Interviewer: The target is a SnoaL-like domain-containing protein from Paracoccaceae, and the binder is a nanobody.
Target sequence: MSRLSMIDAWLNDVWGEGRLDRIDSLFATEAQANGLMPGLELRPEEFRELVPALRVHLRDIKITVLRHCETEDWLWTLLQIDGTAAQSGHHVCFNGQLAMRFEGDRIAEAYNNYDVIALFEEIELLPRDTIALCLSGESLA
Starting nanobody, the first template: QVQLVESGGALVQPGGSLRLSCAASGFTRSISAMRWYRQAPGKEREWVAGMIVIIDLRSYEDSVKGRFTISRDDARNTVYLQMNSLKPEDTAVYYCNVFNGGSYWGQGTQVTVSS

Predicted starting complex, target first:
């Protein structure tokens, strides 16, 4: 199975199906994930607890790989994330990027960049136009 | 300056209990996560438990689940590790860790489980 195929299946099994038992199958023992929480490197065990926290807010998650690049031990993906806002029932769509370094068939380190402002605007936890408000000097705190 | 101070390590019998503390001071921003590691003689340091504070997300290494409990005292900026049903293989120096622009470690506290 290719690294791309493993990641595609894993993303949808974990996020889409809530298969928490699949999390450890992909990570190396000392792996960490970056870019999900500011200033934190998340361990696979911590990631297992984070998945249900998001799924409370976003149902019917589907992750589509739009583009990818693999060179040596690295895989970069451009992702589209679709879902349904749990509270409103509205469709949510946002993009993200995920870069991973592999040791064999396991992820040794991962780097995430997702449009979390778009996500939180779509699920109504942030006001619309948050970036524009902040650029104008508005404090949202 | 940032400081992490562990305490509570002791010699106990198998089946006993201990409560470790990690007091954090000198951080200019709120601490977002605190973690416990341990290192047995001749072995590498291993992660034991962690708490992502702002969302109260707690996680444990498989061998300690059900026996160890991580908790926090918000008023004192202190994280605890309650260790129950201790086994000889839990013998180690236990360290508190925070990553915030760098990795900050305490001095460690020795836990010895021996009959």
């Amino acid at each position: 199975m290719s690294r791309l195929s493993m990641i595609d299946a894993w993303l949808n099994d974990v996020w889409g199906e809530g298969r928490l038992d699949r999390i450890d199958s992909l990570f190396a023992t000392e792996a960490q994930a970056n870019g999900l929480m500011p200033g934190l490197e998340l361990r696979p065990e911590e990631f297992r607890e984070l998945v249900p926290a998001l799924r409370v807010h976003l149902r019917d998650i589907k992750i589509t790989v739009l583009r990818h690049c693999e060179t040596e031990d690295w895989l970069w993906t451009l992702l589209q994330i679709d879902g349904t806002a749990a509270q409103s029932g509205h469709h949510v769509c946002f993009n993200g990027q995920l870069a991973m370094r592999f040791e064999g068939d396991r992820i040794a380190e991962a780097y995430n960049n997702y449009d979390v402002i778009a996500l939180f605007e779509e699920i109504e936890l942030l006001p619309r136009d948050t970036i524009a408000l902040c650029l104008s000097g508005e404090s949202l705190a | 300056q940032v400081q992490l101070v562990e305490s509570g390590g002791a010699l106990v019998q198998p089946g006993g209990s201990l409560r470790l503390s990690c007091a954090a001071s000198g951080f200019t921003r709120s601490i977002s996560a605190m973690r416990w590691y341990r290192q047995a003689p001749g072995k590498e340091r291993e992660w034991v438990a962690g708490m992502i504070v702002i969302i109260d997300l707690r996680s444990y290494e498989d061998s300690v689940k059900g026996r160890f409990t991580i908790s926090r005292d918000d008023a004192r900026n202190t994280v605890y590790l309650q260790m129950n049903s201790l086994k000889p293989e839990d013998t180690a120096v236990y360290y508190c860790n925070v990553f915030n622009g760098g990795s900050y470690w305490g001095q460690g506290t020795q836990v010895t489980v021996s009959s």
Everything said here about structure or binding is computed from a modelled interface, not measured.

Interviewer: Counting straight along the chain, the first candidate carries L57V and S59N, both in the nanobody's CDR2. How would you characterise their impact on the bound state?

Designer: The bound state is predicted to be destabilised, so the template stays as it is. In the template, the binder's Leu57 packs against target Glu49 and Leu50, and its Ser59 sits against target Glu46 and Glu49. With both swaps in place the model finds no pose it can trust, so there are no new contacts to read. Valine is shorter than leucine and may fill the space by Leu50 less well, but the two swaps can't be separated.

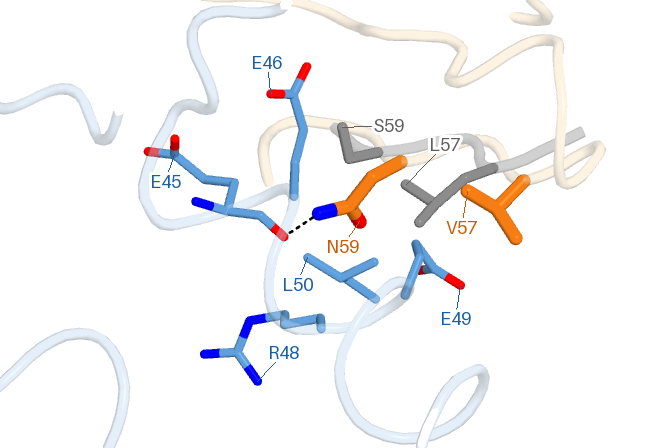
L57V and S59N on the binder, old side chains in gray and new ones in orange, near target residues Glu45, Glu46, Arg48, Glu49 and Leu50 in blue. Dashes in these pictures mark polar contacts in a single prediction; the text follows the consensus of the predictions, so the two can differ.

Interviewer: Next come three CDR2 swaps on the same template: I52F, R58F and S59G. Do they leave binding unchanged?

Designer: No, binding is predicted to go down, and the template stays. The binder's Ile52 packs on target Leu42, Ser59 rests on target Glu46 and Glu49, and Arg58 only grazes Glu49. The triple variant gives no reliable pose. One plausible factor is size: phenylalanine is bulkier than the isoleucine it replaces at 52. Nothing here shows which swap does the harm.

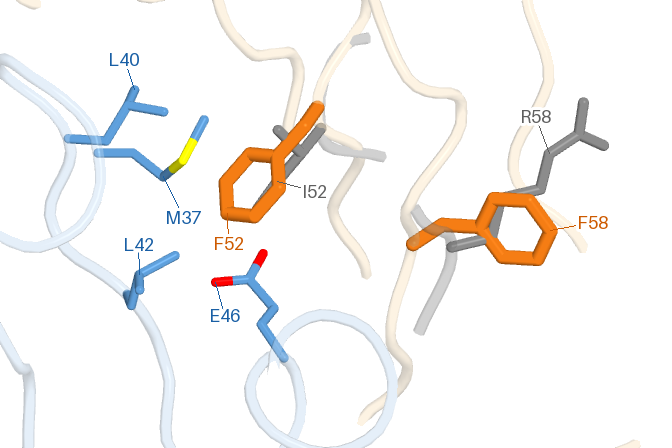
I52F and R58F on the binder, near target residues Met37, Leu40, Leu42 and Glu46.

Interviewer: Now I31P in CDR1 with F99Q in CDR3. Tighter or looser?

Designer: Tighter, by prediction, and this pair becomes the new template. Phe99 merely grazes target Gly39. Gln99 packs on target Leu40 and Glu41, and its side chain hydrogen-bonds to the backbone of Glu41. A likely reason is polarity, since glutamine's side chain can make that bond and phenylalanine's can't. Position 31 has no steady target contact before or after. Elsewhere on the binder, Ser32 gains a hydrogen bond to the backbone of Gly39, and Arg35 now packs on target Arg43. The contacts favor Gln99, but the swaps were only tried together.

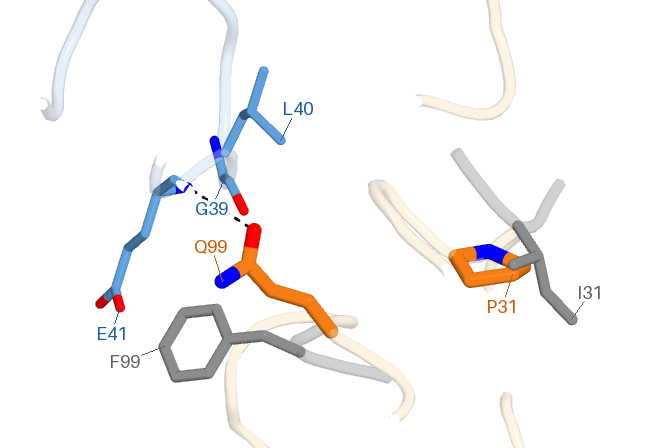
F99Q and I31P on the binder, near target residues Gly39, Leu40 and Glu41.

Interviewer: On that new template, R35E in CDR1 and I55T in CDR2. Does the binder hold onto the target any differently?

Designer: Yes, it is predicted to lose hold, by a wide margin, so the template doesn't change. Arg35 has been forming a salt bridge with target Glu46 and a side-chain hydrogen bond to the backbone of target Glu41. Ile55 has been packing on target Met37. The variant has no dependable pose. The probable culprit is charge: a glutamate at 35 would put a negative group where the partner, Glu46, is also negative. I55T could still contribute.

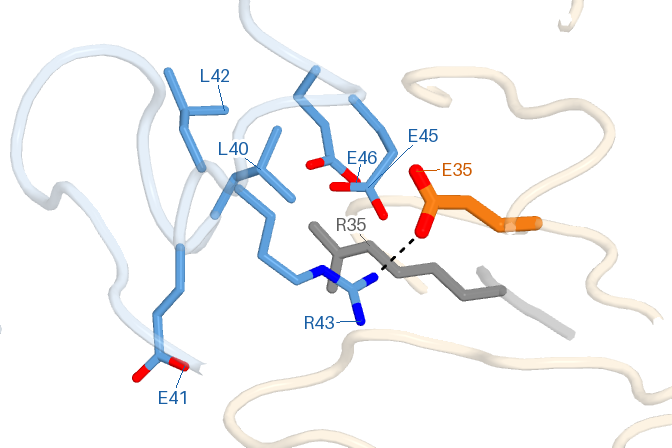
R35E on the binder, near target residues Leu40, Glu41, Leu42, Arg43, Glu45 and Glu46.

Interviewer: S32Y in CDR1 and I54P in CDR2. What is the impact on the bound state?

Designer: The bound state is predicted to be strongly stabilised, and both swaps go into the template. The swapped residues themselves don't explain it. Ser32 gives up its hydrogen bond to the backbone of Gly39 and its packing on Leu40, and Tyr32 only skims Leu40. Ile54 had a faint touch on Met37, and Pro54 has no steady contact. The gains are next door: the binder's Pro31 now packs on target Met37 and Pro38, and the backbone of its Gly101 hydrogen-bonds with the backbone of Gly39. In exchange, Arg35 loses Arg43 and Ile52 loses Leu42. Perhaps the new residues help the loops settle, but the contacts can't prove that.

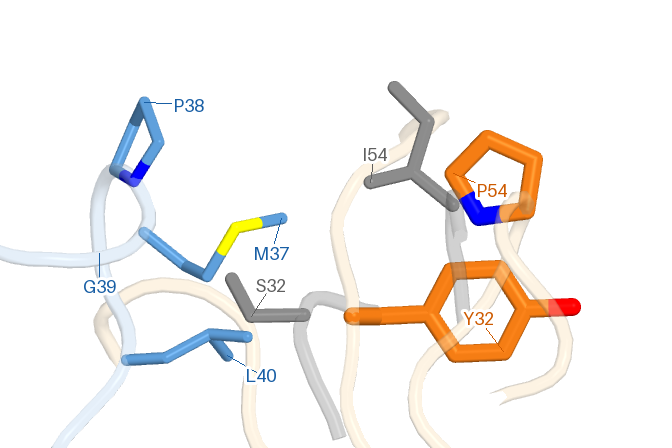
S32Y and I54P on the binder, near target residues Met37, Pro38, Gly39 and Leu40.

Interviewer: Y32M, then, together with S59G. Is binding unchanged?

Designer: No, it is predicted to go down a long way, and the template holds. Met32 lightly touches target Pro38, Gly39 and Leu40, which is slightly more than Tyr32 did. But Pro31 loses Met37 and Pro38, and the backbone bond between Gly101 and Gly39 disappears. At 59, serine's packing on Glu46 shrinks to a graze of Glu49, as might be expected when glycine leaves no side chain. Arg35 regains Arg43, which evidently doesn't compensate.

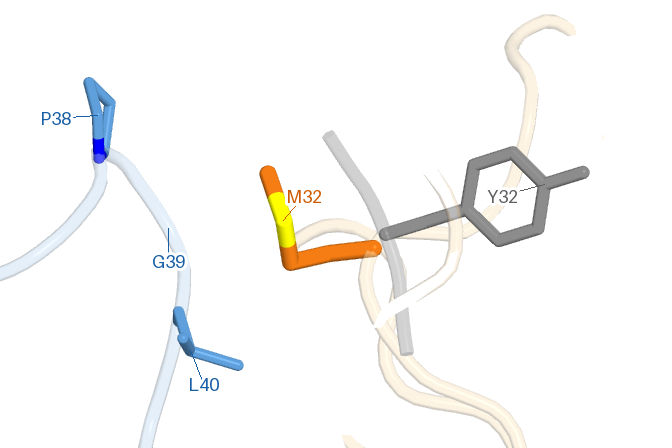
Y32M on the binder, near target residues Pro38, Gly39 and Leu40.

Interviewer: Y32W keeps an aromatic ring at that position. It comes with R58N in CDR2. Tighter or looser?

Designer: Much looser, according to the prediction, and the template remains. That is instructive, because Trp32 makes more contact than Tyr32: it packs on target Met37, Pro38 and Leu40, and its side chain hydrogen-bonds to the backbone of Pro38. Meanwhile Pro31 loses Met37 and Pro38, and the Gly101 backbone bond goes too. My inference is that the larger tryptophan takes the space Pro31 was using. Ile52 gains Leu42 and Glu46, while Asn58 grazes Glu49 just as Arg58 did.

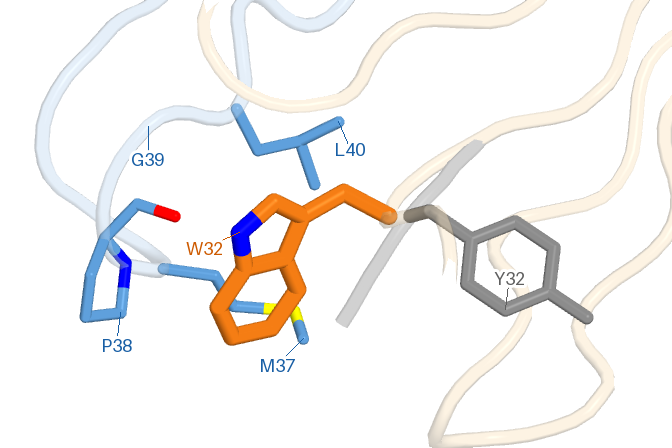
Y32W on the binder, near target residues Met37, Pro38, Gly39 and Leu40.

Interviewer: What about reversing the proline, P31I, alongside R58H? Does the hold change?

Designer: Yes, it is predicted to weaken, and the template stays. Pro31's packing on Met37 and Pro38 vanishes, because Ile31 finds no steady contact, and the backbone bond from Gly101 to Gly39 is lost as well. Both residues are nonpolar, so polarity doesn't explain the difference. Tyr32 picks up Pro38, Arg35 packs on Glu46 and Ile52 reaches Leu42, yet the overall prediction is still worse. His58 only grazes Glu49, as arginine did.

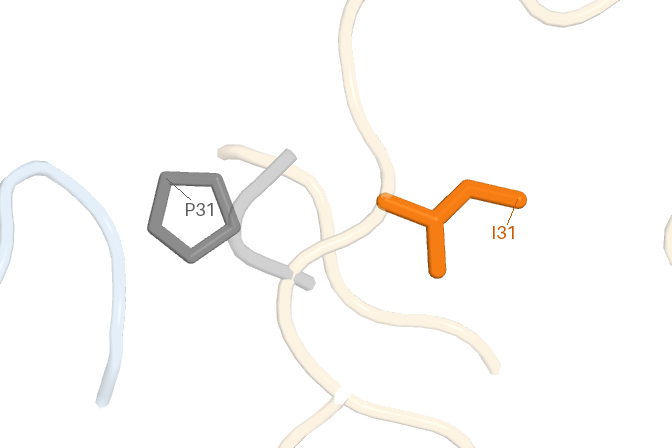
P31I on the binder, with the old binder laid onto the new pose; no target residue is close enough to be drawn.

Interviewer: Three swaps now: Y32T and R35S in CDR1, I55G in CDR2. How does the bound state fare?

Designer: It is predicted to be badly destabilised, and the template is kept. The model offers no trustworthy pose. What the template had at stake was Arg35's salt bridge with target Glu46 and its bond to the backbone of Glu41, Ile55's packing on Met37, and Tyr32's light touch on Leu40. Serine is short and uncharged, so it can't replace that salt bridge. That is a likely part of the loss, though not a proven share.

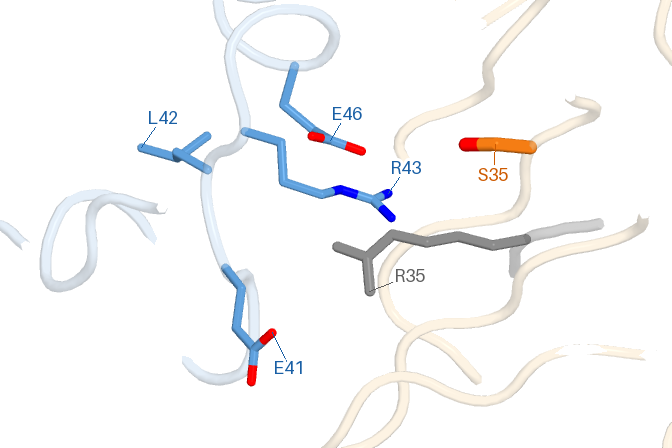
R35S on the binder, near target residues Glu41, Leu42, Arg43 and Glu46.

Interviewer: L57D in CDR2 and N100R in CDR3. Does binding stay the same?

Designer: No, a large drop is predicted, so the template is unchanged. Leu57 had packed on Glu49 and Leu50. Asp57 still lies against Glu49 but loses Leu50, and it places one negative charge beside another, which probably hurts. Asn100 had only grazed Gly39, and Arg100 has no steady contact. Tyr32 now packs on Pro38, Gly39 and Leu40, but Pro31 loses Met37 and Pro38.

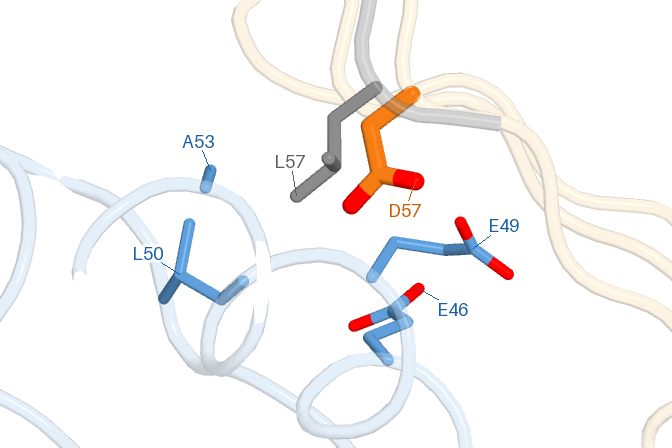
L57D on the binder, near target residues Glu46, Glu49, Leu50 and Ala53.

Interviewer: R35H with S59F. Tighter or looser?

Designer: Looser, and by a lot, the model predicts; the template stands. Again there is no pose worth reading. Arg35's salt bridge with Glu46 and its bond to the Glu41 backbone were at stake, along with Ser59's packing on Glu46. Histidine is shorter than arginine and often uncharged, so it is probably a poor stand-in. The much bulkier phenylalanine at 59 may add to the trouble.

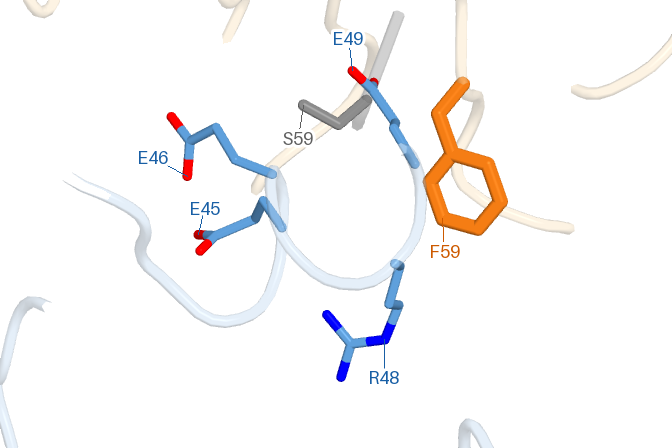
S59F on the binder, near target residues Glu45, Glu46, Arg48 and Glu49.

Interviewer: I55V and R58N in CDR2, plus G101Q in CDR3. Does the binder hold on any differently?

Designer: Yes, it is predicted to hold on better, and all three swaps enter the template. The swapped positions show little reason for it. Val55 loses Ile55's packing on Met37, Asn58 grazes Glu49 as arginine did, and Gln101 keeps the same backbone-to-backbone bond with Gly39. The gains lie elsewhere: Ile52 packs on Leu42, Leu57 reaches Ala53, and Gln99's side chain also bonds to the backbone of Gly39. Ser59 loses Glu46. Which swap deserves the credit is open.

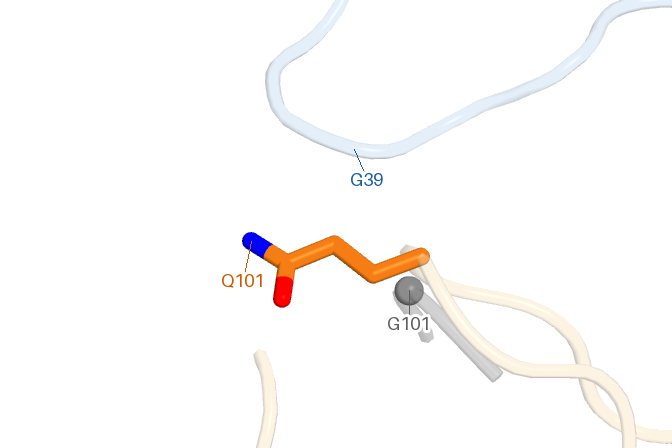
G101Q on the binder, near target residue Gly39.

Interviewer: On the updated template, Y32H, V55D and N100Y. What happens to the bound state?

Designer: A severe destabilisation is predicted, and the template stays. Asn100 had been bonding through its side chain to the backbone of Pro38 and packing on Gly39 and Leu40. His32 takes over exactly those contacts, while Tyr100 has none that are steady. Pro31 loses Met37, Pro38 and Leu40. Tyrosine's greater bulk at 100 may be to blame, though His32 could be as well. Asp55 touches nothing steadily, and new packing by Ile52 on Leu40 and Ser59 on Glu46 doesn't offset the losses.

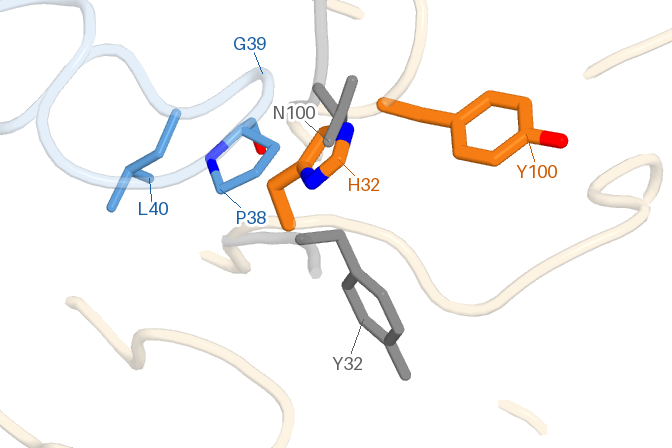
Y32H and N100Y on the binder, near target residues Pro38, Gly39 and Leu40.

Interviewer: R35H again, this time with V55W. Is binding unchanged?

Designer: No, it is predicted to fall sharply, and the template is retained. No reliable pose emerges. Val55 had no steady contact to lose, whereas Arg35 had its salt bridge with Glu46 and its bond to the Glu41 backbone. Losing arginine's charge and reach is the likelier problem, but the large tryptophan can't be cleared.

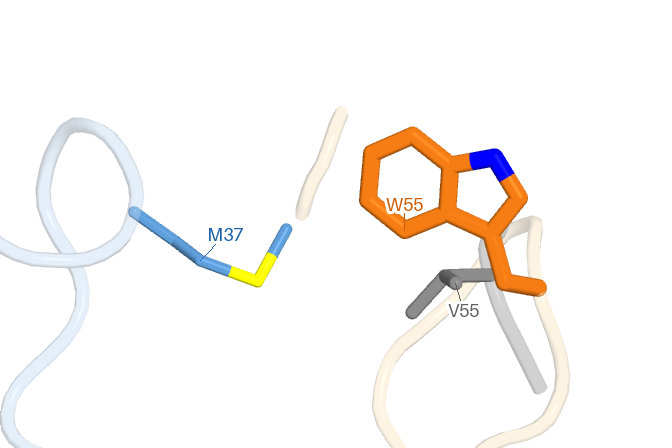
V55W on the binder, with the variant laid onto the earlier design's pose, near target residue Met37.

Interviewer: Y32M returns, now with S59K. Tighter or looser?

Designer: Far looser, by prediction, so the template doesn't move. Lys59 does what its charge suggests: it forms a salt bridge with target Glu49 and packs on Glu45 and Glu49. Yet Leu57 loses Leu50 and Ala53, and Ile52 trades Leu42 for Glu46. Met32 only brushes Leu40, as tyrosine did. A new salt bridge evidently doesn't make up for the rest of the change.

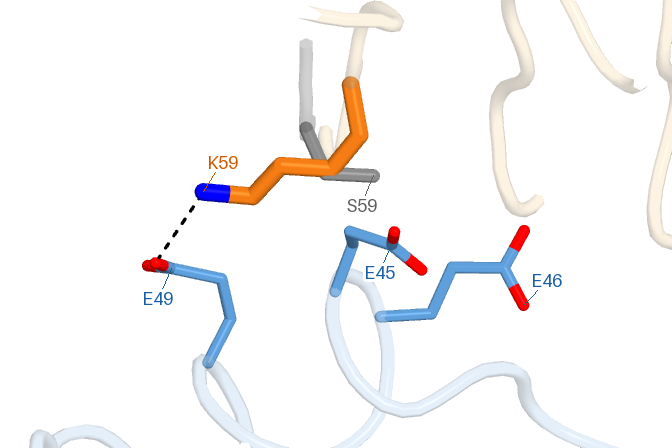
S59K on the binder, near target residues Glu45, Glu46 and Glu49.

Interviewer: V55I in CDR2 with G102R in CDR3. Does the hold change?

Designer: Not really; it is predicted to be about the same, so the template is kept. Ile55 brushes Met37, where valine had no steady contact. Position 102 touches nothing steadily as glycine or arginine. Ser59 also packs on Glu46. These small additions seem to carry little weight.

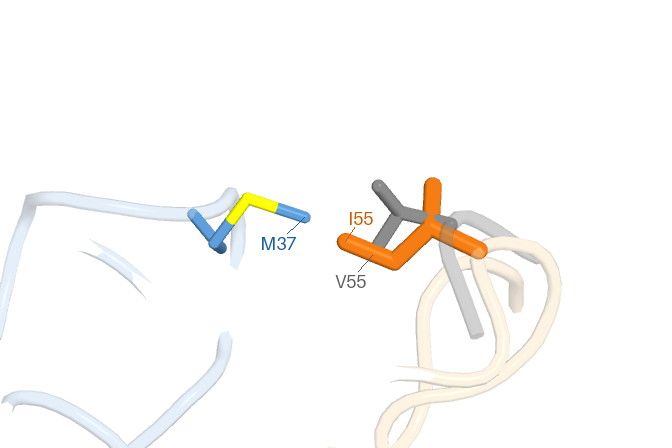
V55I on the binder, near target residue Met37.

Interviewer: So which design ends up best overall?

Designer: The template formed by I55V, R58N and G101Q, on top of I31P, F99Q, S32Y and I54P. It is predicted to bind far better than the starting nanobody, with a confident modelled interface.
Final nanobody: QVQLVESGGALVQPGGSLRLSCAASGFTRSPYAMRWYRQAPGKEREWVAGMIVPVDLNSYEDSVKGRFTISRDDARNTVYLQMNSLKPEDTAVYYCNVQNQGSYWGQGTQVTVSS

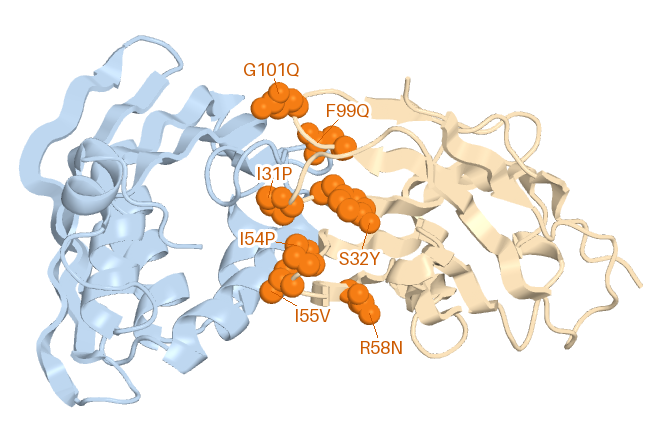
The whole final complex, with the target in pale blue, the binder in pale orange, and the side chains that differ from the start as orange spheres.

Interviewer: What does this target want from a binder?

Designer: The predictions favor arginine at 35, long and positive, to pair with Glu46 and bond to the Glu41 backbone. Glutamate, serine and histidine there all came in losing sets. Around the target's loop from Met37 to Glu41, they favor Pro31 for packing, and polar Gln99 and Asn100 for bonding to exposed backbone. Tyr32 touches little itself, yet methionine, tryptophan, threonine and histidine all appeared in losing candidates, even when they made more contact.

Against the helix, nonpolar Leu57 suits Leu50 and Ala53, and Ile52 suits Leu42. Small Ser59 is the safest choice, since asparagine, glycine, phenylalanine and lysine all came in sets that lost. Trp47, which packs on Arg43 and Glu45, was never varied. Position 55 tolerates valine or isoleucine, and 58 can be asparagine.

What to avoid is negative charge facing Glu46 or Glu49, and bulk that may crowd out Pro31 or Asn100. Most swaps were tested in company, so these are leanings rather than rules. The broadest lesson is to judge a swap by what its neighbours keep, as well as by the contacts it gains.